Scientist: The surface this nanobody covers on its target, a DUF503 domain-containing protein from Sporomusaceae, combines helix, strand and loop. Here are both chains, each numbered sequentially from its first residue rather than by an antibody scheme.
Target: MYVAVCSLELFIPQAASRKDRRQAVKSLVERIRARTGASVAEVDGQETWQRATLGVAMVSGEKAFLDKQVQQVRRLAEDQLEAELAWFSVEYY
Starting nanobody: QVQLVESGGGLVQPGGSLRLSCAASGFTSGGRKSSWVRQAPGEGFEWVSSINSKGRTKDGDSAKGRFTTSRDDAKNTLYLQMSNLQPEDTGVYYCATQHLNYQGNTQLSWGQGTQVTVSS

This is the structural model for those sequences.
């Protein structure tokens, strides 16, 4: 059994409130869930609305399948235009 | 080593135009999301525009209709064409590009910036 946990750091320079931050990341969160079935959450209590942290978790019996899913999450995060992706990393368990 | 070098800034009068360039080296910027961000002295950063891996662009509200972002993959260079510049457009303009580092993680790198001054 393999678990992948992706960490995404997002920068939203124009955000003026927590609502703005949530709106900026909403489309990405929905798209990740729809494309991969992953568990996705904003997982950091950042005090500034210009930054958001997303956690993405996926499980599979096959590492190669999980690798594909991780790359799909990466592509979605890199290509979206609602926020700046400052960092993307993955850990496997 | 990844480098981003902005150029093309300068002093212009209100209503003027400038074309900024951002030359990338140490990676292929084609197929990577890139952005323009600006900062006036003593102010926070303001998003200007972005272009994604497929060439689709999105502009910030203050830039809409006046600025055009493009990319020349053969030259590994990002452009910002600015027109009808106003004093509130004054600031340092930075390019930012996502890339994979040697560990396979996505990282955002920034250039040093180029100064744009709009004054009569």
């Amino acid at each position: 059994m393999y678990v992948a946990v992706c960490s995404l750091e997002l920068f939203i320079p124009q955000a003026a409130s927590r609502k703005d931050r949530r709106q900026a990341v909403k489309s990405l969160v929905e798209r990740i869930r729809a494309r991969t079935g992953a568990s996705v959450a904003e997982v950091d209590g950042q005090e500034t609305w210009q930054r958001a942290t997303l956690g993405v978790a996926m499980v599979s019996g096959e590492k190669a399948f999980l690798d594909k899913q991780v790359q799909q999450v990466r592509r979605l995060a890199e290509d979206q235009l609602e926020a700046e992706l400052a960092w993307f990393s993955v850990e496997y368990y | 080593q990844v480098q981003l070098v902005e150029s093309g800034g300068g002093l212009v009068q209100p209503g003027g135009s400038l074309r900024l360039s951002c030359a990338a080296s140490g990676f292929t910027s084609g197929g990577r999301k890139s952005s323009w961000v600006r900062q006036a002295p003593g102010e926070g950063f303001e998003w200007v525009s972005s272009i994604n891996s497929k060439g689709r662009t999105k502009d910030g509200d203050s830039a809409k209709g006046r600025f055009t972002t493009s990319r020349d993959d053969a030259k590994n260079t990002l452009y910002l064409q600015m027109s009808n510049l106003q004093p509130e457009d004054t600031g340092v303009y930075y390019c930012a590009t996502q890339h994979l580092n040697y560990q396979g993680n996505t990282q955002l790198s920034w250039g040093q910036g180029t100064q744009v001054t709009v004054s009569s």
What does the binder meet there?

Colleague: Two kinds of surface. One is acidic: E78 and D79 on the target's helix, E84 on a strand. The binder's CDR1 faces it, with R32 in a salt bridge to E78 and K33 in one to E84. The other is the target's strand from L85 to S89, mostly hydrophobic, which CDR3 lies along. CDR2 covers the loop around L81, and framework residues F45, W47 and W110 reach F11 and P13. All of this, structures and binding effects alike, comes from computation; nothing has been measured at the bench.

Scientist: Start with K33M, in CDR1. Does the substitution weaken the interaction between the binder and the target?

Colleague: Yes, the prediction is weaker binding, so the starting design remains the running best. K33 makes the salt bridge to the target's E84, hydrogen-bonds to the backbone of Q80 and A83, and packs on L81. With M33, the model can't settle on a reliable placement. Methionine could still pack on L81, but it has no charge to offer E84, which probably matters here.

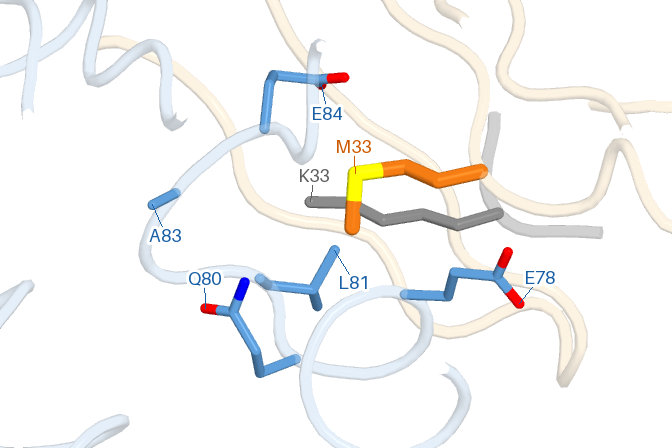
K33M at the target's E78, Q80, L81, A83 and E84, with the old side chain in gray, the new one in orange and the target in blue. Each close-up shows one of several predicted models, with close polar atoms joined by dashes; a bond that most other predictions lack is treated as absent in the text.

Scientist: Next, N52Y+Q107R, one substitution in CDR2 and one in CDR3. Compared with the running best, has the mutant improved binding to the target?

Colleague: No, predicted binding declines sharply, and the start stays in place. N52 packs on the target's D79 and L81 and hydrogen-bonds to the backbone of D79; Q107 packs on W87. Neither new side chain gets a trustworthy position. Tyrosine is much larger than asparagine, so crowding is a possible cause, but the pair can't tell us which substitution does the harm.

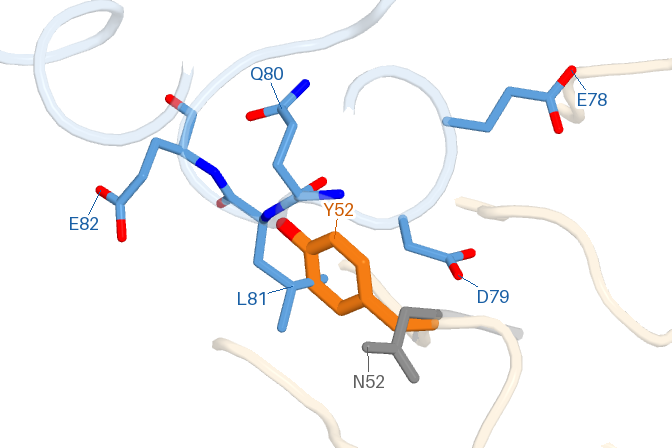
N52Y laid onto the earlier design's pose, near the target's E78, D79, Q80, L81 and E82.

Scientist: Then R32I+T106D, in CDR1 and CDR3. Is the mutant an upgrade over the running best for binding?

Colleague: No, it's a large downgrade by prediction, and it isn't carried forward. R32 forms the salt bridge to the target's E78. T106 hydrogen-bonds to R74 and E78, packs on E78, L85 and F88, and pairs backbone to backbone with F88. The mutant's interface can't be modelled with confidence. Isoleucine gives up the positive charge facing E78 while aspartate adds a negative one nearby, a plausible double penalty, though the shares remain unknown.

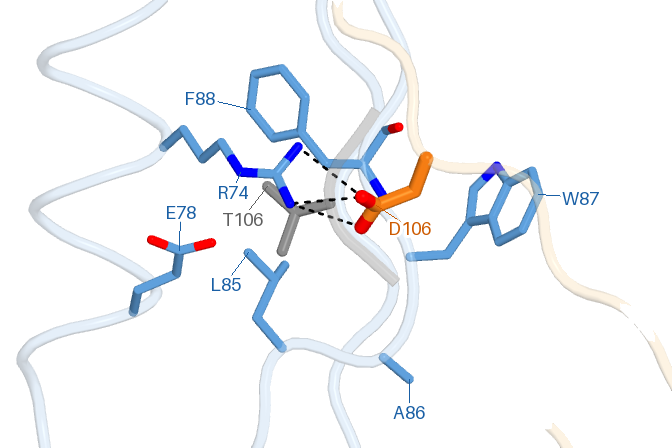
T106D beside the target's R74, E78, L85, A86, W87 and F88.

Scientist: How about I51L+N105V, in CDR2 and CDR3? Would you classify its effect on interface affinity as enhancing, neutral or detrimental?

Colleague: Neutral, as predicted, so the starting design still leads. I51 has no steady contact with the target, and neither does L51. N105 packs on the target's W87 and S89, and V105 keeps both contacts. A side chain of modest size seems able to fill that spot whether or not it is polar.

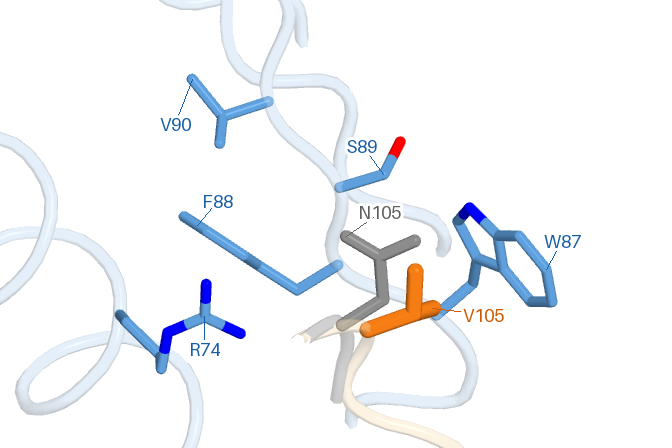
N105V near the target's R74, W87, F88, S89 and V90.

Scientist: Now Q98A+Q107E, both in CDR3. Does this mutant weaken the interaction?

Colleague: No, the interaction is predicted to tighten, and both substitutions carry forward into a new running best. Oddly, the contact list shrinks. Q98 packs on the target's E78 and L85, while A98 keeps only E78. E107 stays packed on W87 as Q107 was. Elsewhere, S50 loses its hydrogen bond to E84, and T106 loses its hydrogen bond to E78 and its packing there. The contacts don't explain the gain, and the pair doesn't say which substitution earns it.

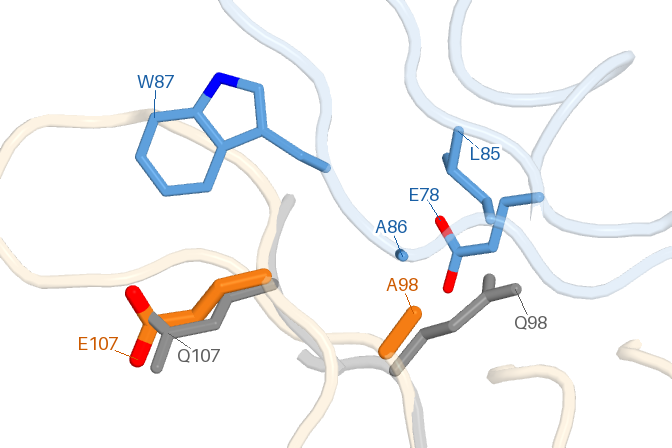
Q98A and Q107E near the target's E78, L85, A86 and W87.

Scientist: On that background, S50N+L108R, in CDR2 and CDR3. Compared with the running best, is binding improved?

Colleague: No, the model has it falling a long way, so the Q98A+Q107E design stays. S50 only grazes the target's L81 and E84. L108 is more engaged: it packs on A86 and pairs with it backbone to backbone. Neither replacement can be placed reliably. Swapping a greasy leucine for a charged arginine against A86 is a likely problem, but S50N came along too, so the blame stays shared.

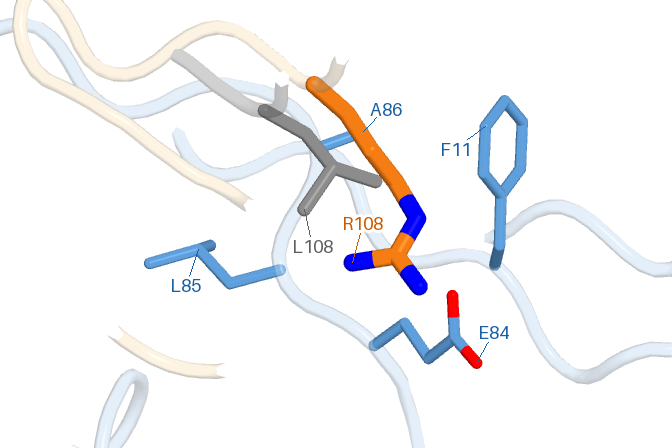
L108R near the target's F11, E84, L85 and A86.

Scientist: Try N105F+E107D, again in CDR3. Is it an upgrade over the running best?

Colleague: No, it's a predicted downgrade, and the running best is unchanged. F105 keeps the packing of N105 on the target's W87 and S89 and adds F88. D107 still packs on W87, as E107 does. So contacts are kept or gained while the ranking drops, and the contact list offers no reason. An extra aromatic contact isn't automatically a benefit.

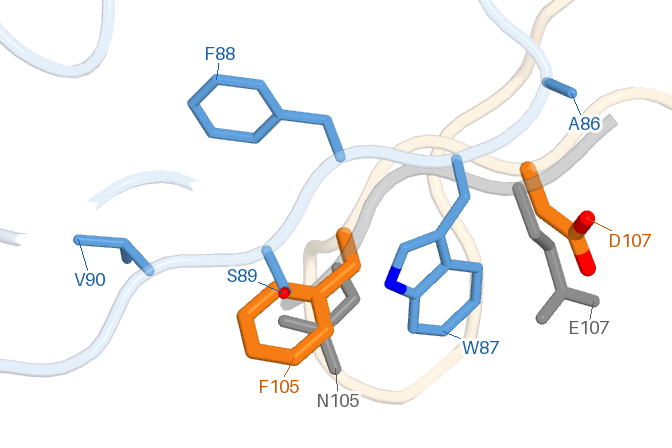
N105F and E107D near the target's A86, W87, F88, S89 and V90.

Scientist: T106D again, this time by itself. Enhancing, neutral or detrimental for interface affinity?

Colleague: Detrimental, and strongly so in the prediction; T106 stays. In the running best, T106 packs on the target's L85 and F88 and shares a backbone-to-backbone hydrogen bond with F88. D106 leaves the model without a dependable pose. This mutant isolates the substitution, so the loss belongs to it. A charged side chain probably sits badly against those two hydrophobic residues.

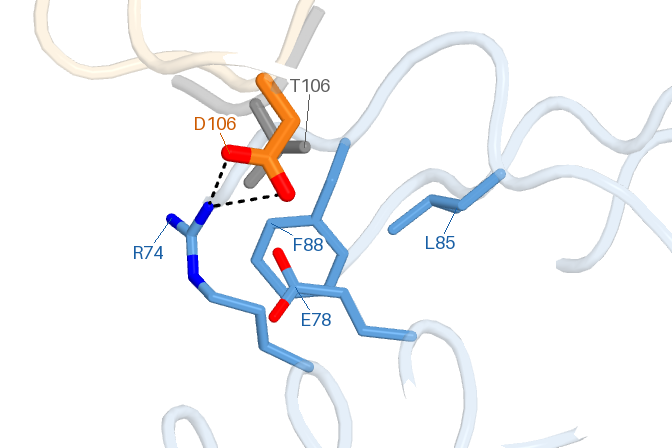
T106D near the target's R74, E78, L85 and F88.

Scientist: Next is S53N+N105K, in CDR2 and CDR3. Does it weaken the interaction?

Colleague: Yes, by a large margin in the prediction, and neither substitution is kept. S53 hydrogen-bonds to the target's D79 through both its side chain and its backbone, and N105 packs on W87 and S89. The model loses its grip on both positions in the mutant. Lysine brings a charge to a spot where neutral valine was tolerated, which may count against it, but S53N could be contributing as well.

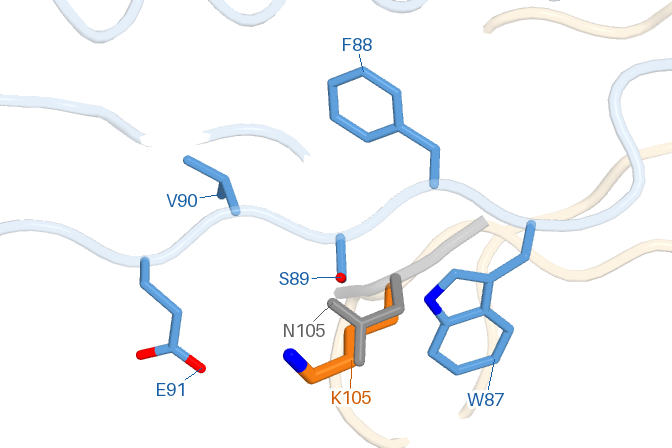
N105K laid onto the earlier design's pose, near the target's W87, F88, S89, V90 and E91.

Scientist: Then S35R+T57W, in CDR1 and CDR2. Compared with the running best, does the mutant bind the target better?

Colleague: No, binding is predicted to decline, so the running best holds. R35 does turn the hydrogen bond between S35 and the target's E84 into a salt bridge, while position 57 merely brushes L81 before and after. But the whole pose shifts, and K58 loses its packing on L81, A98 on E78 and N105 on S89. Perhaps the larger side chains push the binder out of position, so one added salt bridge doesn't pay for the rest.

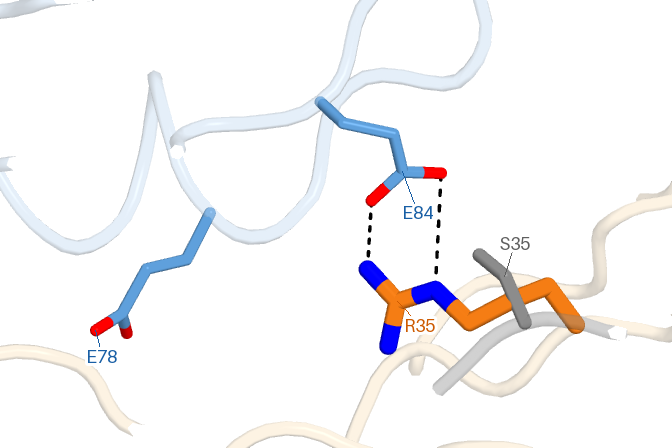
S35R near the target's E78 and E84.

Scientist: N52S, a single substitution in CDR2. Is it an upgrade over the running best?

Colleague: Yes, it's an upgrade by prediction, and S52 joins Q98A and Q107E in the new running best. N52 packs on the target's D79 and L81; S52 has no steady contact at all, and A98 also loses its packing on E78. Fewer contacts, then, yet a better ranking, which the contacts don't account for. One inference is that a smaller side chain simply suits this spot.

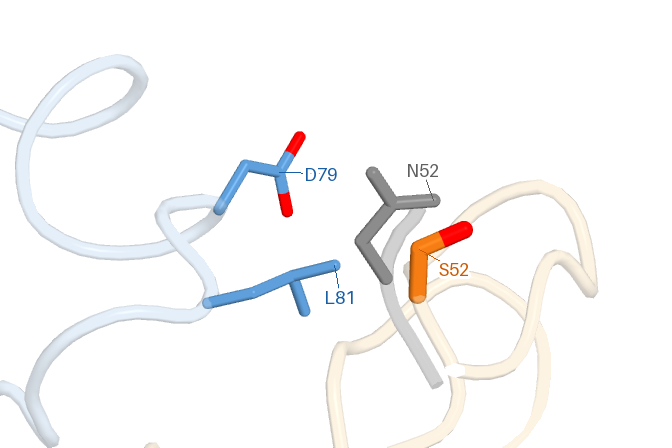
N52S near the target's D79 and L81.

Scientist: Now K58G+L100E, in CDR2 and CDR3. How do you classify its effect on affinity: enhancing, neutral or detrimental?

Colleague: Enhancing, according to the prediction, and both substitutions are carried forward. K58 packs on the target's L81, and G58 barely reaches it. L100 packs on R74, where E100 makes only a marginal contact. The gain appears at W47 in the framework, which now packs on L81 and E82 and hydrogen-bonds to the backbone of L81. Removing the bulk of K58 may make room for that tryptophan. T106 loses its packing on L85. Credit still belongs to the pair.

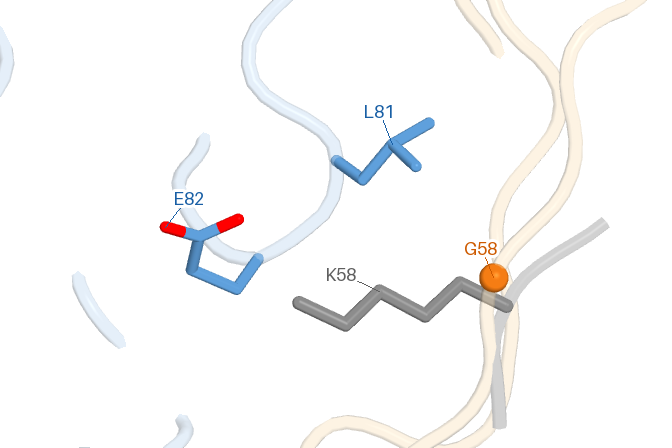
K58G near the target's L81 and E82.

Scientist: R32G+E100L touches CDR1 and returns position 100 to leucine. Does it weaken the interaction?

Colleague: Yes, the predicted loss is large, and the running best keeps R32 and E100. R32 holds the salt bridge to the target's E78, even with the like charge of R74 close by; G32 has no steady contact. L100 touches R74 as lightly as E100 does. K33 also loses its packing on E78 and D79, and S53 its backbone hydrogen bond to D79. R56 gains a hydrogen bond to the backbone of D79, and T106 packs on L85 again. Losing the charge pair with E78 is the likeliest cause, though the two substitutions aren't separated.

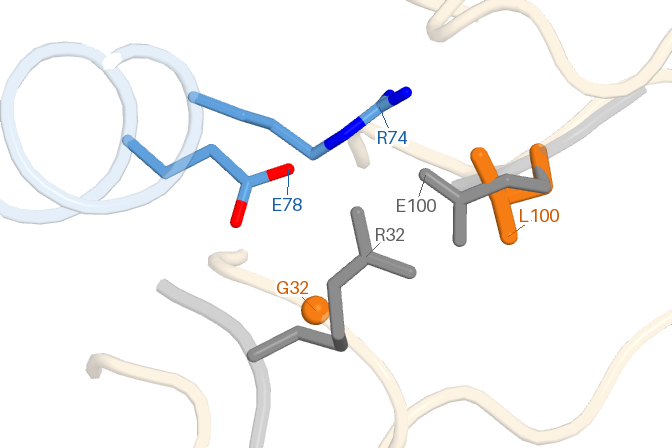
R32G and E100L near the target's R74 and E78.

Scientist: L108R alone, in CDR3. Compared with the running best, has binding improved?

Colleague: No, it's predicted to decline, and L108 stays. This time the arginine is placed, and it keeps every contact of L108: packing on the target's E84 and A86 and the backbone pairing with A86. With the contacts matched, the likely difference is chemical, a charged side chain where a hydrophobic one had been resting on A86. The proximity of E84 doesn't rescue it.

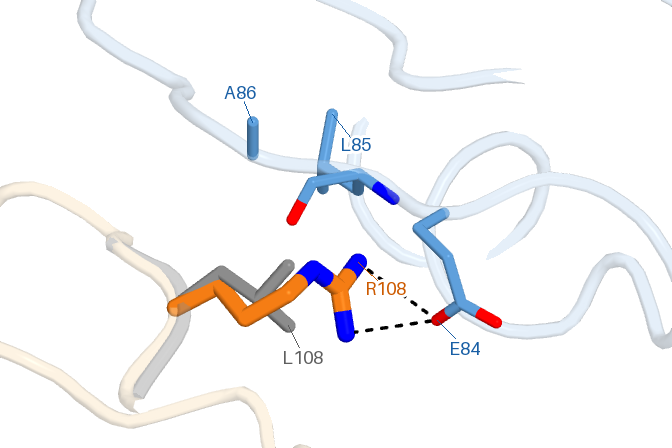
L108R near the target's E84, L85 and A86.

Scientist: What about A98K+L108Y, both in CDR3? Is that an upgrade?

Colleague: No, it's a steep downgrade in the prediction, and nothing is carried forward. A98 packs on the target's E78, and L108 packs on E84 and A86 while pairing with A86 through the backbone. Neither K98 nor Y108 gets a believable position. On paper a lysine should welcome E78, so charge alone doesn't explain this. Both new side chains are larger, and crowding is one possibility.

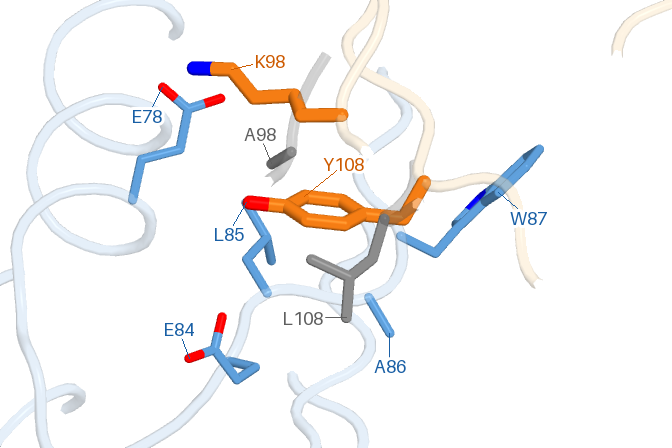
L108Y and A98K near the target's E78, E84, L85, A86 and W87.

Scientist: N101M, also in CDR3. Enhancing, neutral or detrimental?

Colleague: Neutral by prediction, so the running best stays put. N101 only skims the target's W87, and M101 has no steady contact. Around it, contacts trade places: N105 gains a hydrogen bond to the backbone of V90 and T106 packs on R74, while K33 loses its packing on L81 and W47 loses both its packing and its hydrogen bond there. Position 101 seems too marginal to matter much.

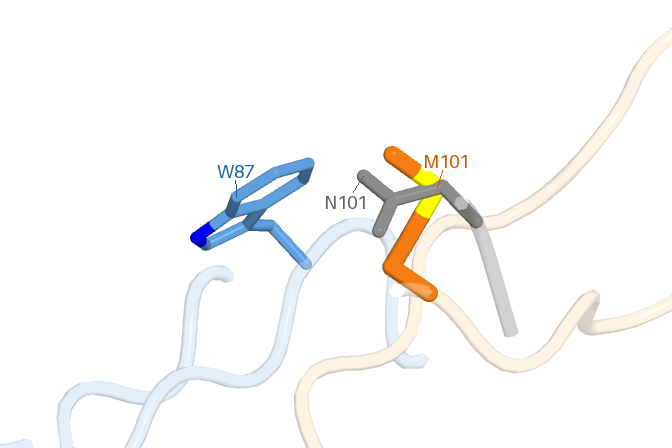
N101M near the target's W87.

Scientist: T106M gives that CDR3 position a hydrophobic side chain. Does it weaken the interaction?

Colleague: Yes, it's predicted to bind less well, and T106 is retained. M106 keeps the packing on the target's F88 and the backbone pairing with it, and adds R74 and L85. Meanwhile W47 loses its hydrogen bond to the backbone of L81 and its packing on E82, and S50 loses its own hydrogen bond to the L81 backbone. The longer side chain may gain locally at the expense of the CDR2 side.

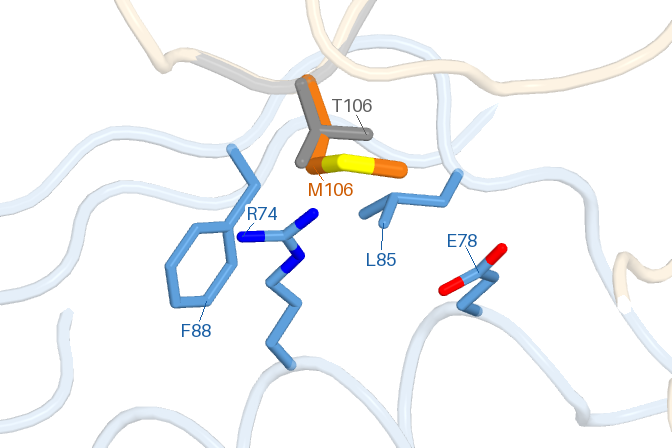
T106M near the target's R74, E78, L85 and F88.

Scientist: And S50M, in CDR2? Compared with the running best, is binding to the target better?

Colleague: No, the prediction is a decline, and S50 stays. S50 packs on the target's L81 and hydrogen-bonds to its backbone. M50 keeps the packing but can't make that bond, a likely part of the cost. W47 swaps its hydrogen bond to the L81 backbone for one to E84, and K33 loses its packing on D79 and L81.

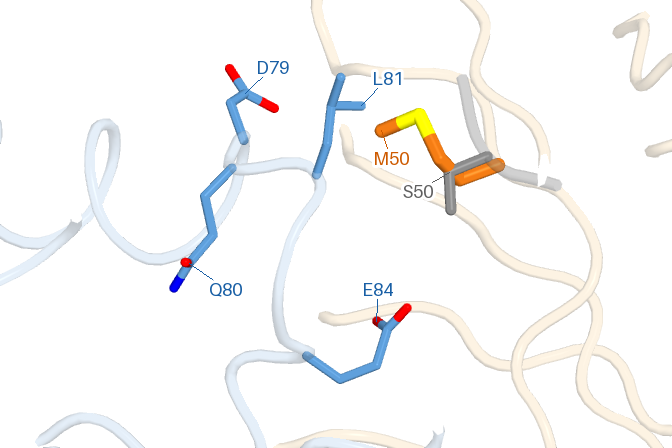
S50M near the target's D79, Q80, L81 and E84.

Scientist: G58K+E107R restores lysine in CDR2 and puts arginine in CDR3. Is it an upgrade over the running best?

Colleague: No, it's a severe downgrade by prediction, and the running best stands. K58 packs on the target's L81 again, and R107 stays on W87 as E107 was. But W47 loses its packing on L81 and E82 and its hydrogen bond to the L81 backbone. That fits the idea that lysine at 58 takes W47's room, although E107R may share the blame.

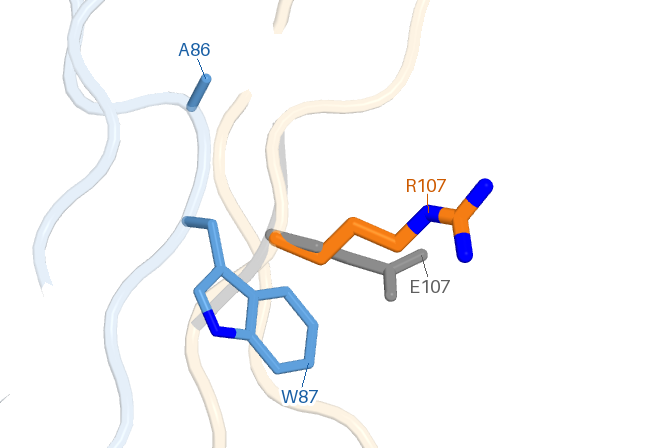
E107R near the target's A86 and W87.

Scientist: So which design comes out on top?

Colleague: The one carrying Q98A+Q107E+N52S+K58G+L100E, predicted to bind far better than the start. Its modelled interface is only moderately confident.
Best design: QVQLVESGGGLVQPGGSLRLSCAASGFTSGGRKSSWVRQAPGEGFEWVSSISSKGRTGDGDSAKGRFTTSRDDAKNTLYLQMSNLQPEDTGVYYCATAHENYQGNTELSWGQGTQVTVSS

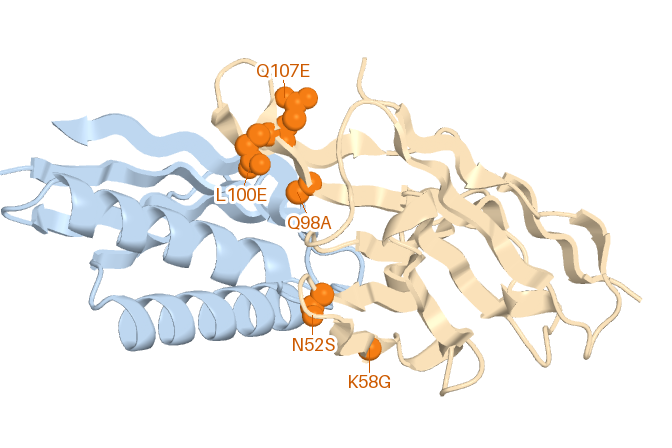
The whole final complex, with the target in pale blue, the binder in pale orange and the side chains that differ from the start as orange spheres.

Scientist: What does this target want from a binder, then?

Colleague: The predictions favor positive charge in CDR1 against the acidic patch. K33 reaches E84, and replacing it alone costs binding. R32 pairs with E78, and both mutants that lose it do far worse, though each has a second substitution. S35 also looks best left small.

In CDR2, they favor small side chains: serine at 50, where methionine alone is worse, and serine at 52, where it alone beats asparagine. Glycine at 58 seems to leave W47 free to cover L81 and E82, but that position was only ever changed in pairs. S53 is worth keeping for its hydrogen bonds to D79.

In CDR3, keep T106, since aspartate and methionine each fail alone, and keep L108 against A86, where arginine fails alone. Position 105 accepts asparagine or valine over W87 and S89; phenylalanine and lysine appear only in losing pairs. Alanine at 98 and glutamate at 100 and 107 belong to winning pairs, so their individual value is unproven.

What to avoid is charge against the hydrophobic strand at 106 or 108, and bulk added for the sake of extra contacts. Several mutants here keep or gain contacts and still rank lower, so a longer contact list is no guarantee of a better binder.